Recognition of a cyanobacterial lysozyme by a helical minibinder

The target is a lysozyme from Cyanophyceae, the cyanobacteria, and the chain used here may be a single domain of it.

Target sequence: MNNRTSYTIKSGDTLSEIAQRYLGTANRWQEITKDTGECFTENEARRLQIGQVVYLPSENHIKASNNHNQKISDNGLKFIADHEGMILHLYNDPANHATIGVGHLVHHGPIDGSESEEFKRGITKERAMEILRDDVKQAEKTVKKLVKVPLNQNQFDALVSFVFNIGETQFASSTLLAKLNNQDYNSVPSELNRWVHGSGKKLPGLINRRRDEGNLFQSKN

Starting binder sequence: MDLFERLYRYVMENYDNEELREFAREMNEQREERRARGVDDDDDYQDYLIFRRQLRQFYFYLQQ

Backbone model:
Amino acid sequence: MNNRTSYTIKSGDTLSEIAQRYLGTANRWQEITKDTGECFTENEARRLQIGQVVYLPSENHIKASNNHNQKISDNGLKFIADHEGMILHLYNDPANHATIGVGHLVHHGPIDGSESEEFKRGITKERAMEILRDDVKQAEKTVKKLVKVPLNQNQFDALVSFVFNIGETQFASSTLLAKLNNQDYNSVPSELNRWVHGSGKKLPGLINRRRDEGNLFQSKN
Amino acid sequence: MDLFERLYRYVMENYDNEELREFAREMNEQREERRARGVDDDDDYQDYLIFRRQLRQFYFYLQQ
């Protein structure tokens, strides 16, 4: 509890809303403390007074290393796999490259017999998801690097899915990111829905994915 | 020639489908515009991986 951040209660505040805004999820309201370091009971949390000072855990509190390493959830990985598709045997993708799993690039160029015996036999869904977890690490790093405001798990997962699809360069320059970094969480679903074009037309698959990412971003818990 | 440019040329040389070719052309034009502005110089491999991923997804929708 070193380096605690104080917060002064305003009209209409609840600890759950404060935790959502500053700690990334309403469930962390139980980490908010009195000046004594004691947590609030539910009865005490219902009796907050305007002007009362409460204390948030510092971002470094989670971390010994000063490294808070938010990661996509299993639900977030499943979300990506559902939109990207999963093929459990080797195939040549439209770029004519050996591919397996959730669009995983095995090597440049077509299947040529150099692939591992594991991939030649085919993989399980669980193995495909392990590979996908590694493949999304760059999108995770991008979201952590560029988003300057707190995210709950669902918000993080949605943005990782988006960045995995469009890349860092376009995300970095997006109006979505600019609005989110100005604490405008509510505009994120509508900003996502702008990213639906290919070949000058709206693509049904992108429309569905952006809507689902927006719903995930807005979802609770 | 980097991997992105090789993929673009591969699509244009090997596919007759106009929607797929137009998709690839749009991706290439957007990338060239970013490179002309100097905003995309250091992530050529990431540009390629995104192009490949989006091409695969678009191709699968065309097969529906």
């Amino acid at each position: 509890m070193n380096n605690r951040t104080s917060y002064t209660i305003k009209s209409g505040d609840t600890l759950s809303e404060i935790a959502q805004r500053y700690l990334g999820t309403a469930n962390r309201w139980q980490e908010i403390t009195k000046d004594t370091g004691e947590c609030f009971t539910e009865n005490e949390a219902r009796r907050l007074q305007i002007g009362q000072v409460v204390y948030l855990p510092s971002e470094n509190h989670i971390k010994a290393s000063n490294n808070h390493n938010q990661k996509i959830s299993d639900n977030g990985l499943k979300f990506i796999a559902d939109h990207e598709g999963m093929i459990l045997h080797l195939y040549n993708d439209p770029a004519n490259h050996a591919t397996i799993g959730v669009g995983h690039l095995v090597h440049h160029g077509p299947i040529d017999g150099s692939e591992s015996e594991e991939f030649k036999r085919g993989i399980t869904k669980e193995r495909a998801m392990e590979i996908l977890r590694d493949d999304v690490k760059q999108a995770e790093k991008t979201v952590k690097k560029l988003v300057k405001v707190p995210l709950n798990q669902n918000q993080f997962d949605a943005l990782v899915s988006f960045v995995f699809n469009i890349g860092e360069t376009q995300f970095a320059s997006s109006t979505l990111l600019a609005k989110l970094n100005n604490q405008d969480y509510n505009s994120v679903p509508s900003e996502l829905n702008r990213w639906v074009h290919g070949s000058g037309k709206k693509l049904p698959g992108l429309i569905n994915r952006r809507r689902d990412e927006g719903n995930l971003f807005q979802s609770k818990n | 020639m980097d991997l992105f440019e090789r993929l673009y040329r591969y699509v244009m040389e090997n596919y007759d489908n106009e929607e797929l070719r137009e998709f690839a052309r749009e991706m290439n034009e957007q990338r060239e515009e970013r490179r002309a502005r100097g905003v995309d110089d250091d992530d050529d491999y990431q540009d390629y991986l995104i192009f490949r991923r989006q091409l695969r997804q678009f191709y699968f929708y065309l097969q529906q």

The site spans helices, strands and loops of the target. It includes the acids Glu84 and Asp93, a stretch from Pro94 to His108, and the regions around Phe164 and Leu203. The binder has three helices, of which the third makes most of the contacts. It is 64 residues long, so every residue named here with a number up to 64 is the binder's, and every higher number is the target's. All structures and binding effects below are computed predictions, not experimental findings. Each round mutates the working design, meaning the best sequence so far, and is judged against it.

Round 1 tests Glu26Arg + Leu55Met + Arg56Trp. Glu26, in the second helix, hydrogen-bonds to the backbone of the target's Ser199. In the third helix, Leu55 rests on Pro94, while Arg56 forms a salt bridge with Glu84 and a hydrogen bond to its backbone. The predicted outcome is a large loss of binding, and the starting sequence stays. The variant cannot be placed reliably on the target. Loss of the salt bridge is a plausible cause, but the mutations cannot be judged separately.

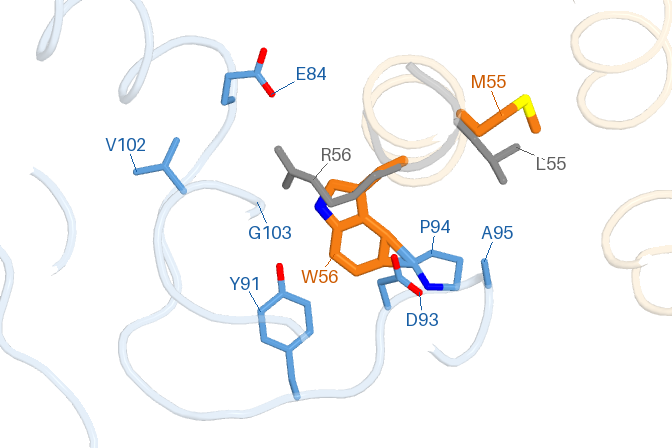
Arg56Trp and Leu55Met are shown near Glu84 and Pro94, with old side chains in gray, new ones in orange and target residues in blue. Throughout, dashed lines are the polar contacts of just the one model drawn; the text follows the consensus of the predictions, so the two can differ.

Round 2 tests Arg52Tyr in the third helix. Arg52 pairs with the target's Asp93, hydrogen-bonds to Thr99 and the Gly103 backbone, and lies against Leu105. The variant is dropped, as it is predicted to bind far worse. Tyrosine still hydrogen-bonds to Asp93 and Thr99, but the salt bridge and the Gly103 bond are gone, and neighbouring Arg53 loses its bond to the Phe164 backbone. A neutral donor seems a poor substitute for arginine's charge and reach.

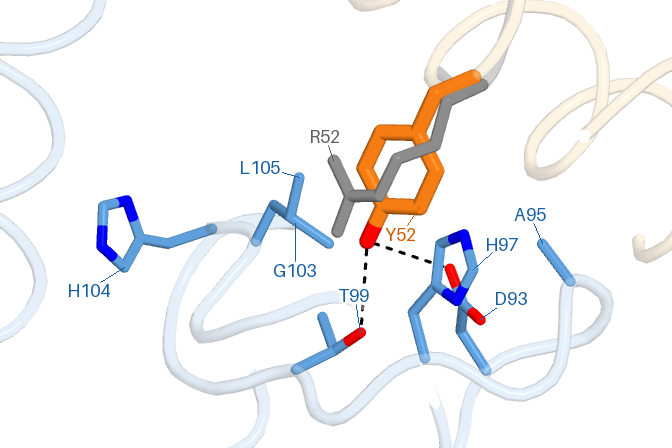
Arg52Tyr is shown with the target's Asp93, Thr99, Gly103 and Leu105.

Round 3 tests Arg56His, replacing the arginine that pairs with Glu84 and touches Pro94 and Gly103. The variant is expected to bind less strongly and is set aside. Histidine keeps the Pro94 and Gly103 contacts and hydrogen-bonds to Tyr91, but no longer engages Glu84, probably because it is shorter and mostly uncharged. The salt bridge from binder Glu19 to Lys201 also disappears.

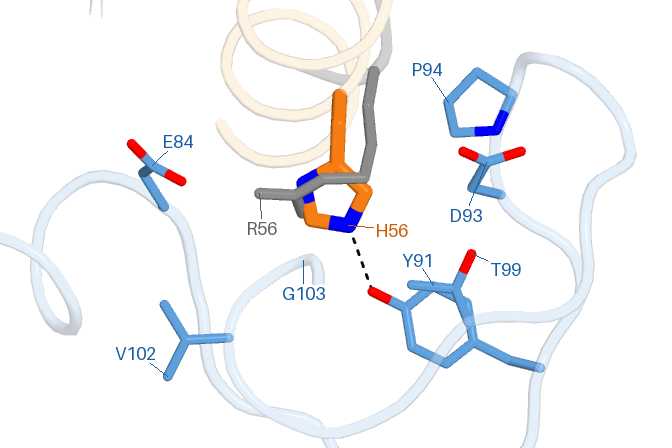
Arg56His is shown with the target's Glu84, Tyr91 and Pro94.

Round 4 tests Ile50Arg + Arg52Gln + Arg56Met. Ile50, also in the third helix, sits against the target's Ile166 and Gly167, while the arginines pair with Asp93 and Glu84. The computed outcome is a large loss of binding, so none is kept. No dependable bound arrangement emerges. Removing the positive partners of both acids may be responsible, though the new arginine could contribute.

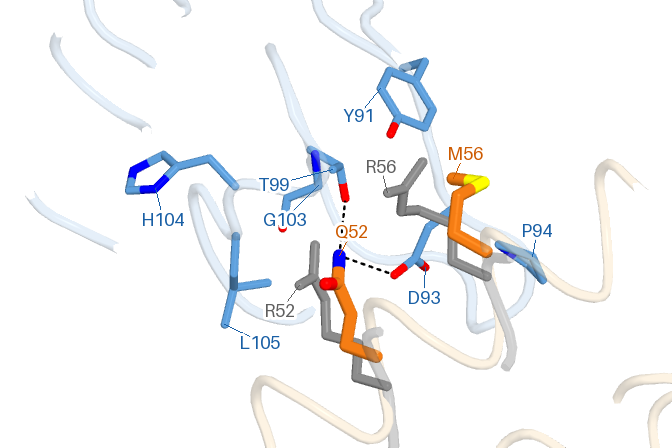
Arg52Gln and Arg56Met are shown with the target's Asp93, Pro94 and Gly103.

Round 5 tests Tyr59Arg, late in the third helix, where the tyrosine lies on the target's Pro94. The variant is discarded, with weaker predicted binding. Arginine touches the same proline, so the contacts alone do not explain the loss. An aromatic face may suit the proline ring better than a flexible, charged chain does.

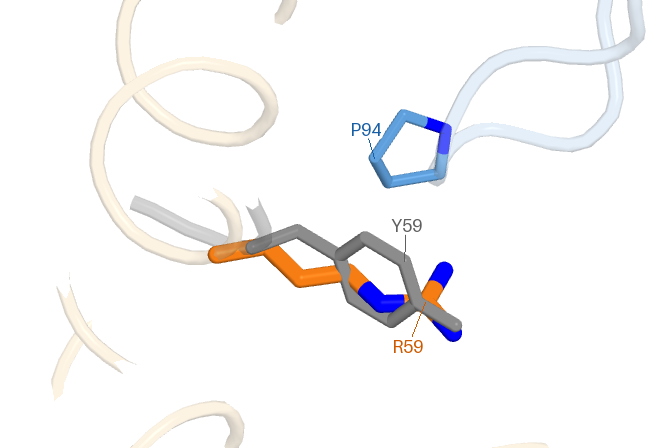
Tyr59Arg is shown beside the target's Pro94.

Round 6 tests Ile50Leu at the contact with Ile166 and Gly167. The variant is expected to bind about as strongly, and isoleucine stays. Leucine meets the same residues, and binder Phe58 picks up a contact with Gly198. Rearranging a hydrophobic side chain of the same size appears to matter little here.

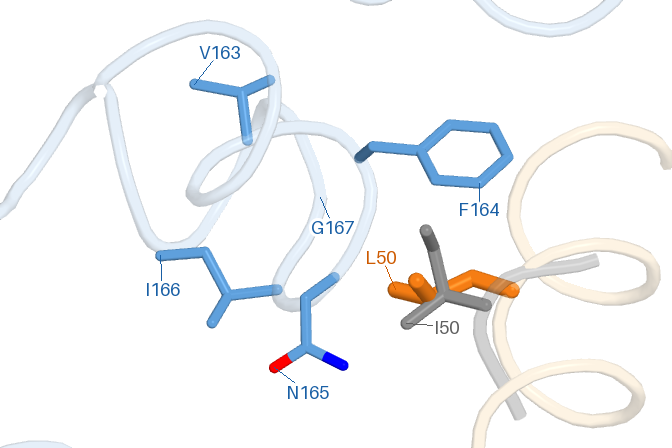
Ile50Leu is shown with the target's Ile166 and Gly167.

Round 7 tests Ile50Thr at that same contact. The predicted outcome is a gain in binding, and Thr50 enters the working design. Threonine still meets Ile166 and Gly167, while nearby binder Asp47 gains a hydrogen bond to Thr169. A smaller, more polar side chain may let this part of the helix settle more favorably on the target.

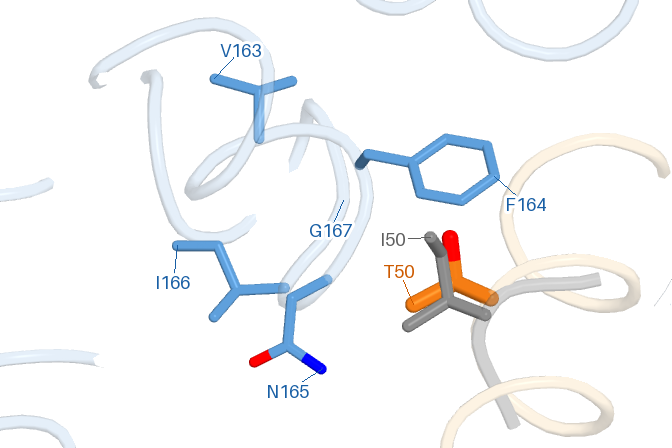
Ile50Thr is shown with the target's Ile166 and Gly167.

Round 8 tests Arg52Glu, replacing the arginine that engages Asp93, Thr99, Gly103 and Leu105. The variant is dropped, with far worse modelled binding. It has no reliable position on the target. The likely reason is that an attraction to Asp93 becomes a repulsion between acids.

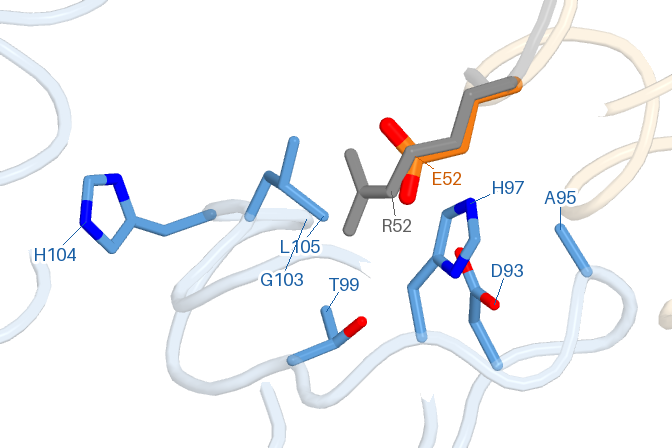
Arg52Glu is shown with the target's Asp93, Thr99 and Leu105.

Round 9 tests Phe60Arg near the end of the third helix, where phenylalanine only grazes the target's Ile87 and Tyr91. The variant is predicted to bind more strongly, and Arg60 joins Thr50 in the working design. Arginine hydrogen-bonds to the Glu84 backbone, although some packing elsewhere is lost, including that of Arg53 on Glu84. The gain plausibly comes from exchanging an underused ring for a long donor that reaches the target's main chain.

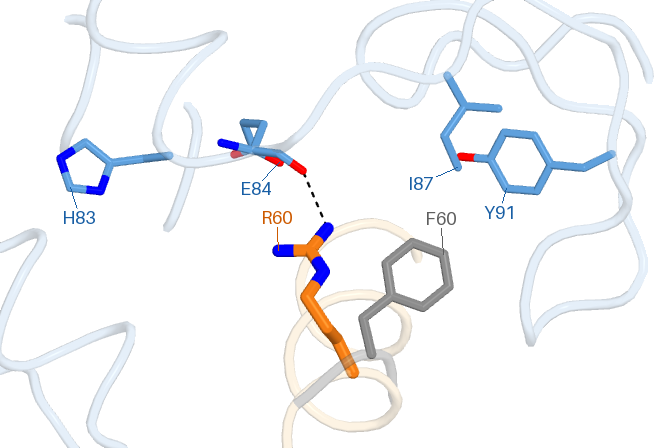
Phe60Arg is shown with the target's His83, Glu84, Ile87 and Tyr91.

Round 10 tests Arg52His + Gln57Arg + Arg60Met, all in the third helix. Arg52 pairs with Asp93, Gln57 hydrogen-bonds to Asn165 and touches Leu206, and Arg60 bonds to the Glu84 backbone. The modelled outcome is a large loss of binding, and the working design stands. The new contacts are too uncertain to describe. Earlier rounds suggest that both lost arginines matter, while the effect of Gln57Arg remains unknown.

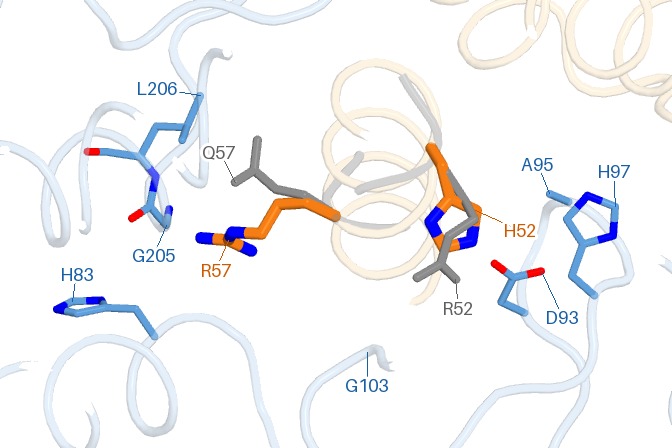
Arg52His and Gln57Arg are shown near the target's Asp93 and Leu206, with the variant laid onto the earlier design's pose.

Round 11 tests Arg52Glu again, now with Arg60 present and with Arg52 contacting Asp93, Gly103 and Leu105. The variant is rejected, being predicted to bind far worse. Once more it cannot be placed with confidence, so the added arginine apparently cannot offset a reversed charge opposite Asp93.

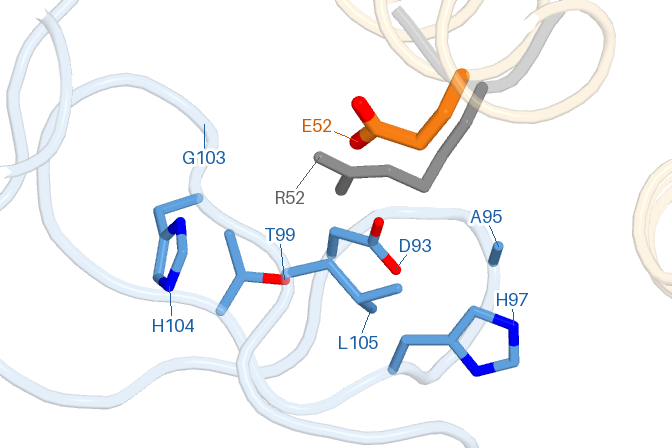
Arg52Glu is shown with the target's Asp93, Gly103 and Leu105.

Round 12 revisits Tyr59Arg, at the Pro94 contact, with Thr50 and Arg60 in place. The variant is expected to bind less strongly, and tyrosine stays. Arginine again touches Pro94, but Asp47 loses its bond to Thr169 and Leu55 its contact with Ala95. A loss in both backgrounds supports the idea that a ring fits better here.

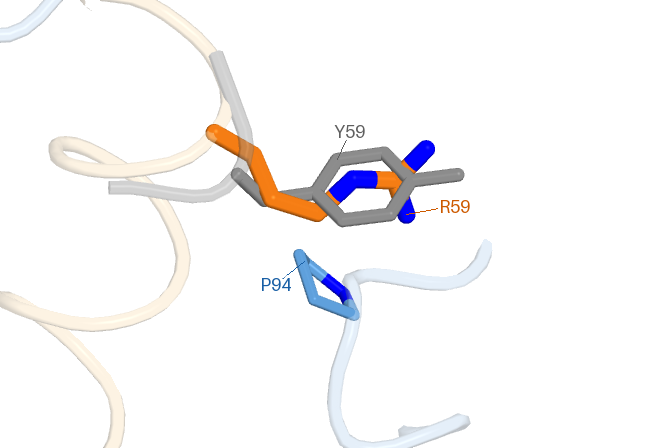
Tyr59Arg is shown against the target's Pro94.

Round 13 tests Arg34Leu + Arg53Leu + Arg56His. Arg34, in the second helix, touches the target's Thr169, Arg53 hydrogen-bonds to the Phe164 backbone, and Arg56 engages Glu84, Tyr91 and Pro94. The predicted outcome is a large loss of binding, and nothing is carried forward. The replacements still lie against Thr169, Phe164, Tyr91 and Pro94, but the arginines' hydrogen bonds and salt bridge vanish. Packing alone seems insufficient, though each mutation's share is unresolved.

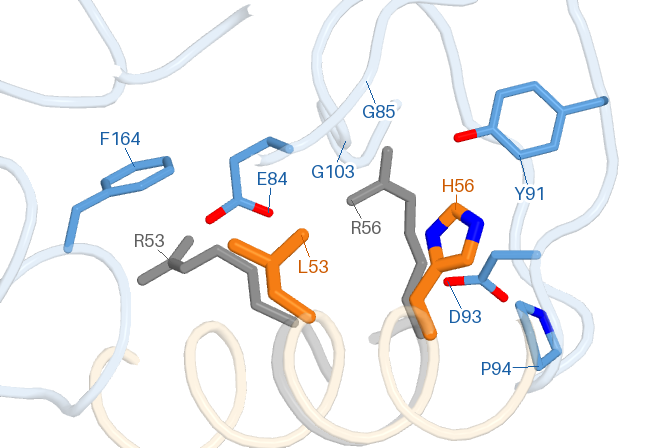
Arg56His and Arg53Leu are shown with the target's Glu84, Tyr91 and Phe164.

Round 14 tests Tyr45Gln + Tyr48His + Gln54Leu in the third helix. Tyr45 brushes Leu105 and His108, Tyr48 hydrogen-bonds to His97 and rests on His108, and Gln54 bonds to the Asn165 backbone. The variant is dropped for far worse computed binding. Gln45 makes no lasting contact, His48 keeps the His97 bond but leaves His108, and Leu54 cannot replace the bond to Asn165. Asp47 also loses its bond to Thr169. Lost aromatic packing and lost hydrogen bonds may both contribute.

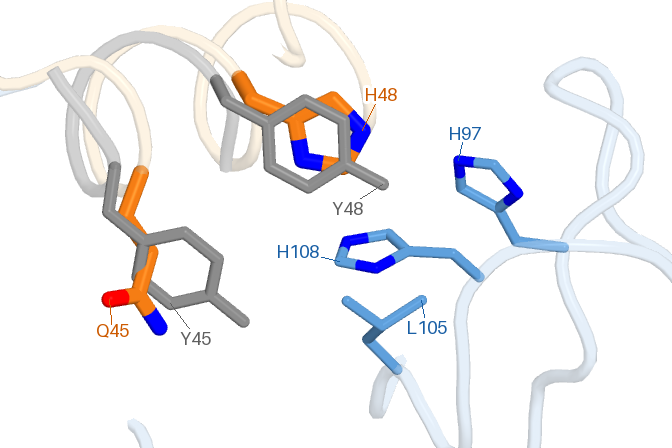
Tyr48His and Tyr45Gln are shown with the target's His97, Leu105 and His108.

Round 15 tests Leu3Glu in the first helix, where leucine touches the target's His108. The variant is predicted to bind about as strongly and is not adopted. Glutamate keeps the contact, which suggests that this position need not be hydrophobic.

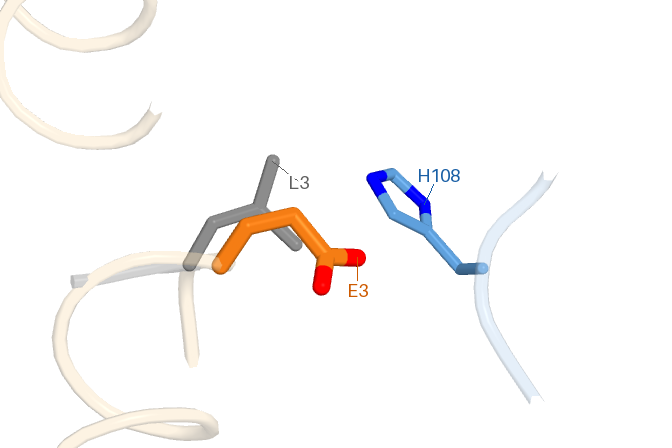
Leu3Glu is shown beside the target's His108.

Round 16 tests Tyr61Glu at the end of the third helix, where tyrosine lies on Leu203 and Pro204. The computed outcome is no real change in binding, and tyrosine remains. Glutamate keeps both contacts and hydrogen-bonds to the Gly205 backbone, while Gln57 loses its bond to Asn165. These changes may cancel.

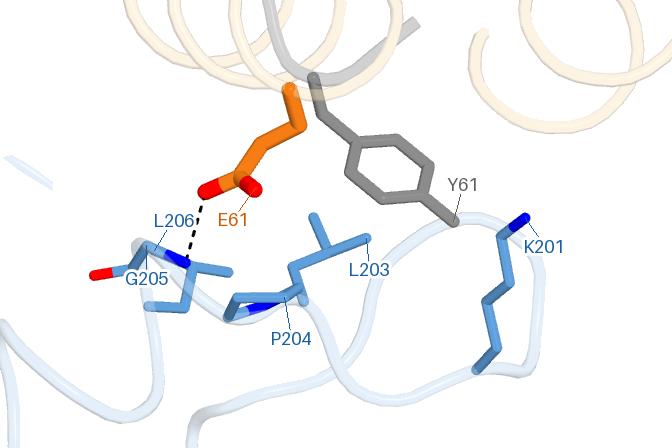
Tyr61Glu is shown with the target's Leu203, Pro204 and Gly205.

Round 17 tests Leu49Met, at a third-helix position that only just reaches the target's Leu105. The variant shows little predicted gain or loss, so leucine stays. Methionine makes fuller contact with Leu105, and Tyr48 gains a hydrogen bond to His108, but neither addition appears to bring a net benefit.

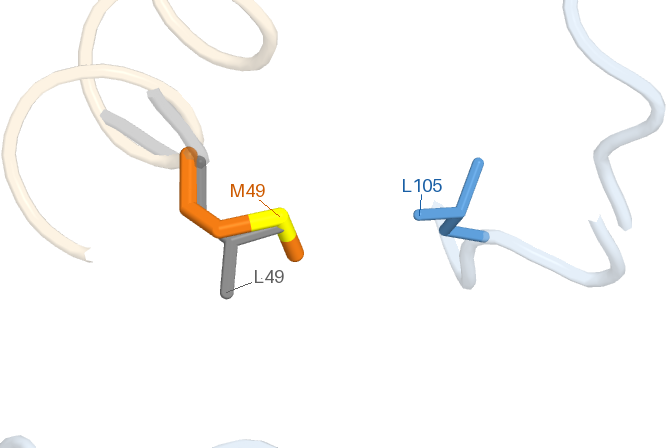
Leu49Met is shown beside the target's Leu105.

Round 18 tests Leu3Glu + Asp47Glu + Tyr48Phe. Leu3 touches His108, Asp47 in the third helix hydrogen-bonds to Thr169, and Tyr48 bonds to His97 while resting on His108. The variant is expected to bind more strongly and becomes the working design. Phe48 gives up the hydrogen bond and nestles against His97, Leu105 and His108. Glu3 and Tyr45 now hydrogen-bond to His108, while Glu47 scarcely reaches Thr169. A better fit around His108 is the likely reason, but no single mutation can be credited, and Leu3Glu alone makes little difference.

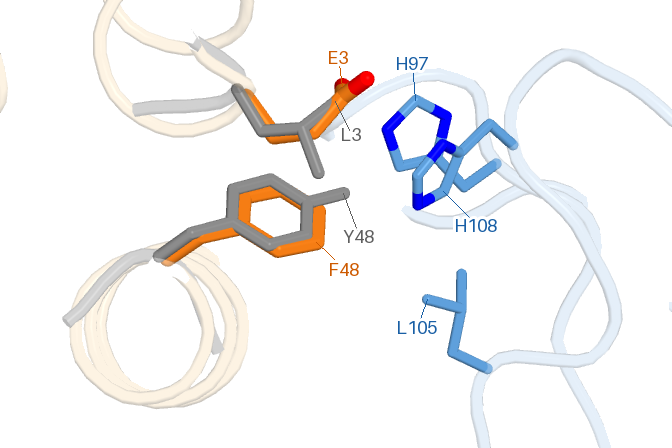
Tyr48Phe and Leu3Glu are shown with the target's His97, Leu105 and His108.

The best design overall carries Leu3Glu + Asp47Glu + Tyr48Phe + Ile50Thr + Phe60Arg. Its interface is modelled with confidence, and it is predicted to bind far better than the starting sequence.

Final binder sequence: MDEFERLYRYVMENYDNEELREFAREMNEQREERRARGVDDDDDYQEFLTFRRQLRQFYRYLQQ

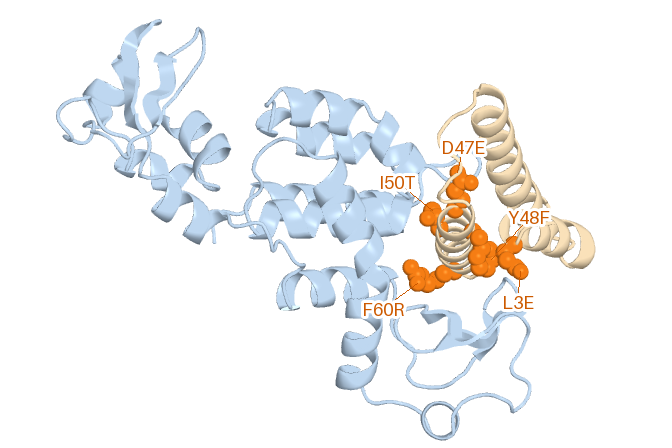
The whole final complex is shown with the target in pale blue, the binder in pale orange and the side chains that differ from the start as orange spheres.

For this target, the predictions favor a helix that presents arginines to acidic side chains and accessible backbone. The clearest needs are Arg52 opposite Asp93 and Arg56 opposite Glu84, since every variant replacing either fares worse. Arg60 adds hydrogen bonds to the backbone of His83 and Glu84 in the final design. Arg53 and Gln54 bond to the backbone at Phe164 and Asn165 and seem worth keeping, although they are changed only alongside other residues.

Around this polar core, the predictions favor tyrosine over arginine at position 59 against Pro94, and threonine over isoleucine or leucine at position 50 against Ile166. They also favor Phe48 together with Glu3 and Glu47, a combination that surrounds the target's His108 with packing and hydrogen bonds. Positions 49 and 61 tolerate the mutations tried. Above all, they argue against placing an acid opposite Asp93 or exchanging the core arginines for uncharged side chains, even ones that still touch the target.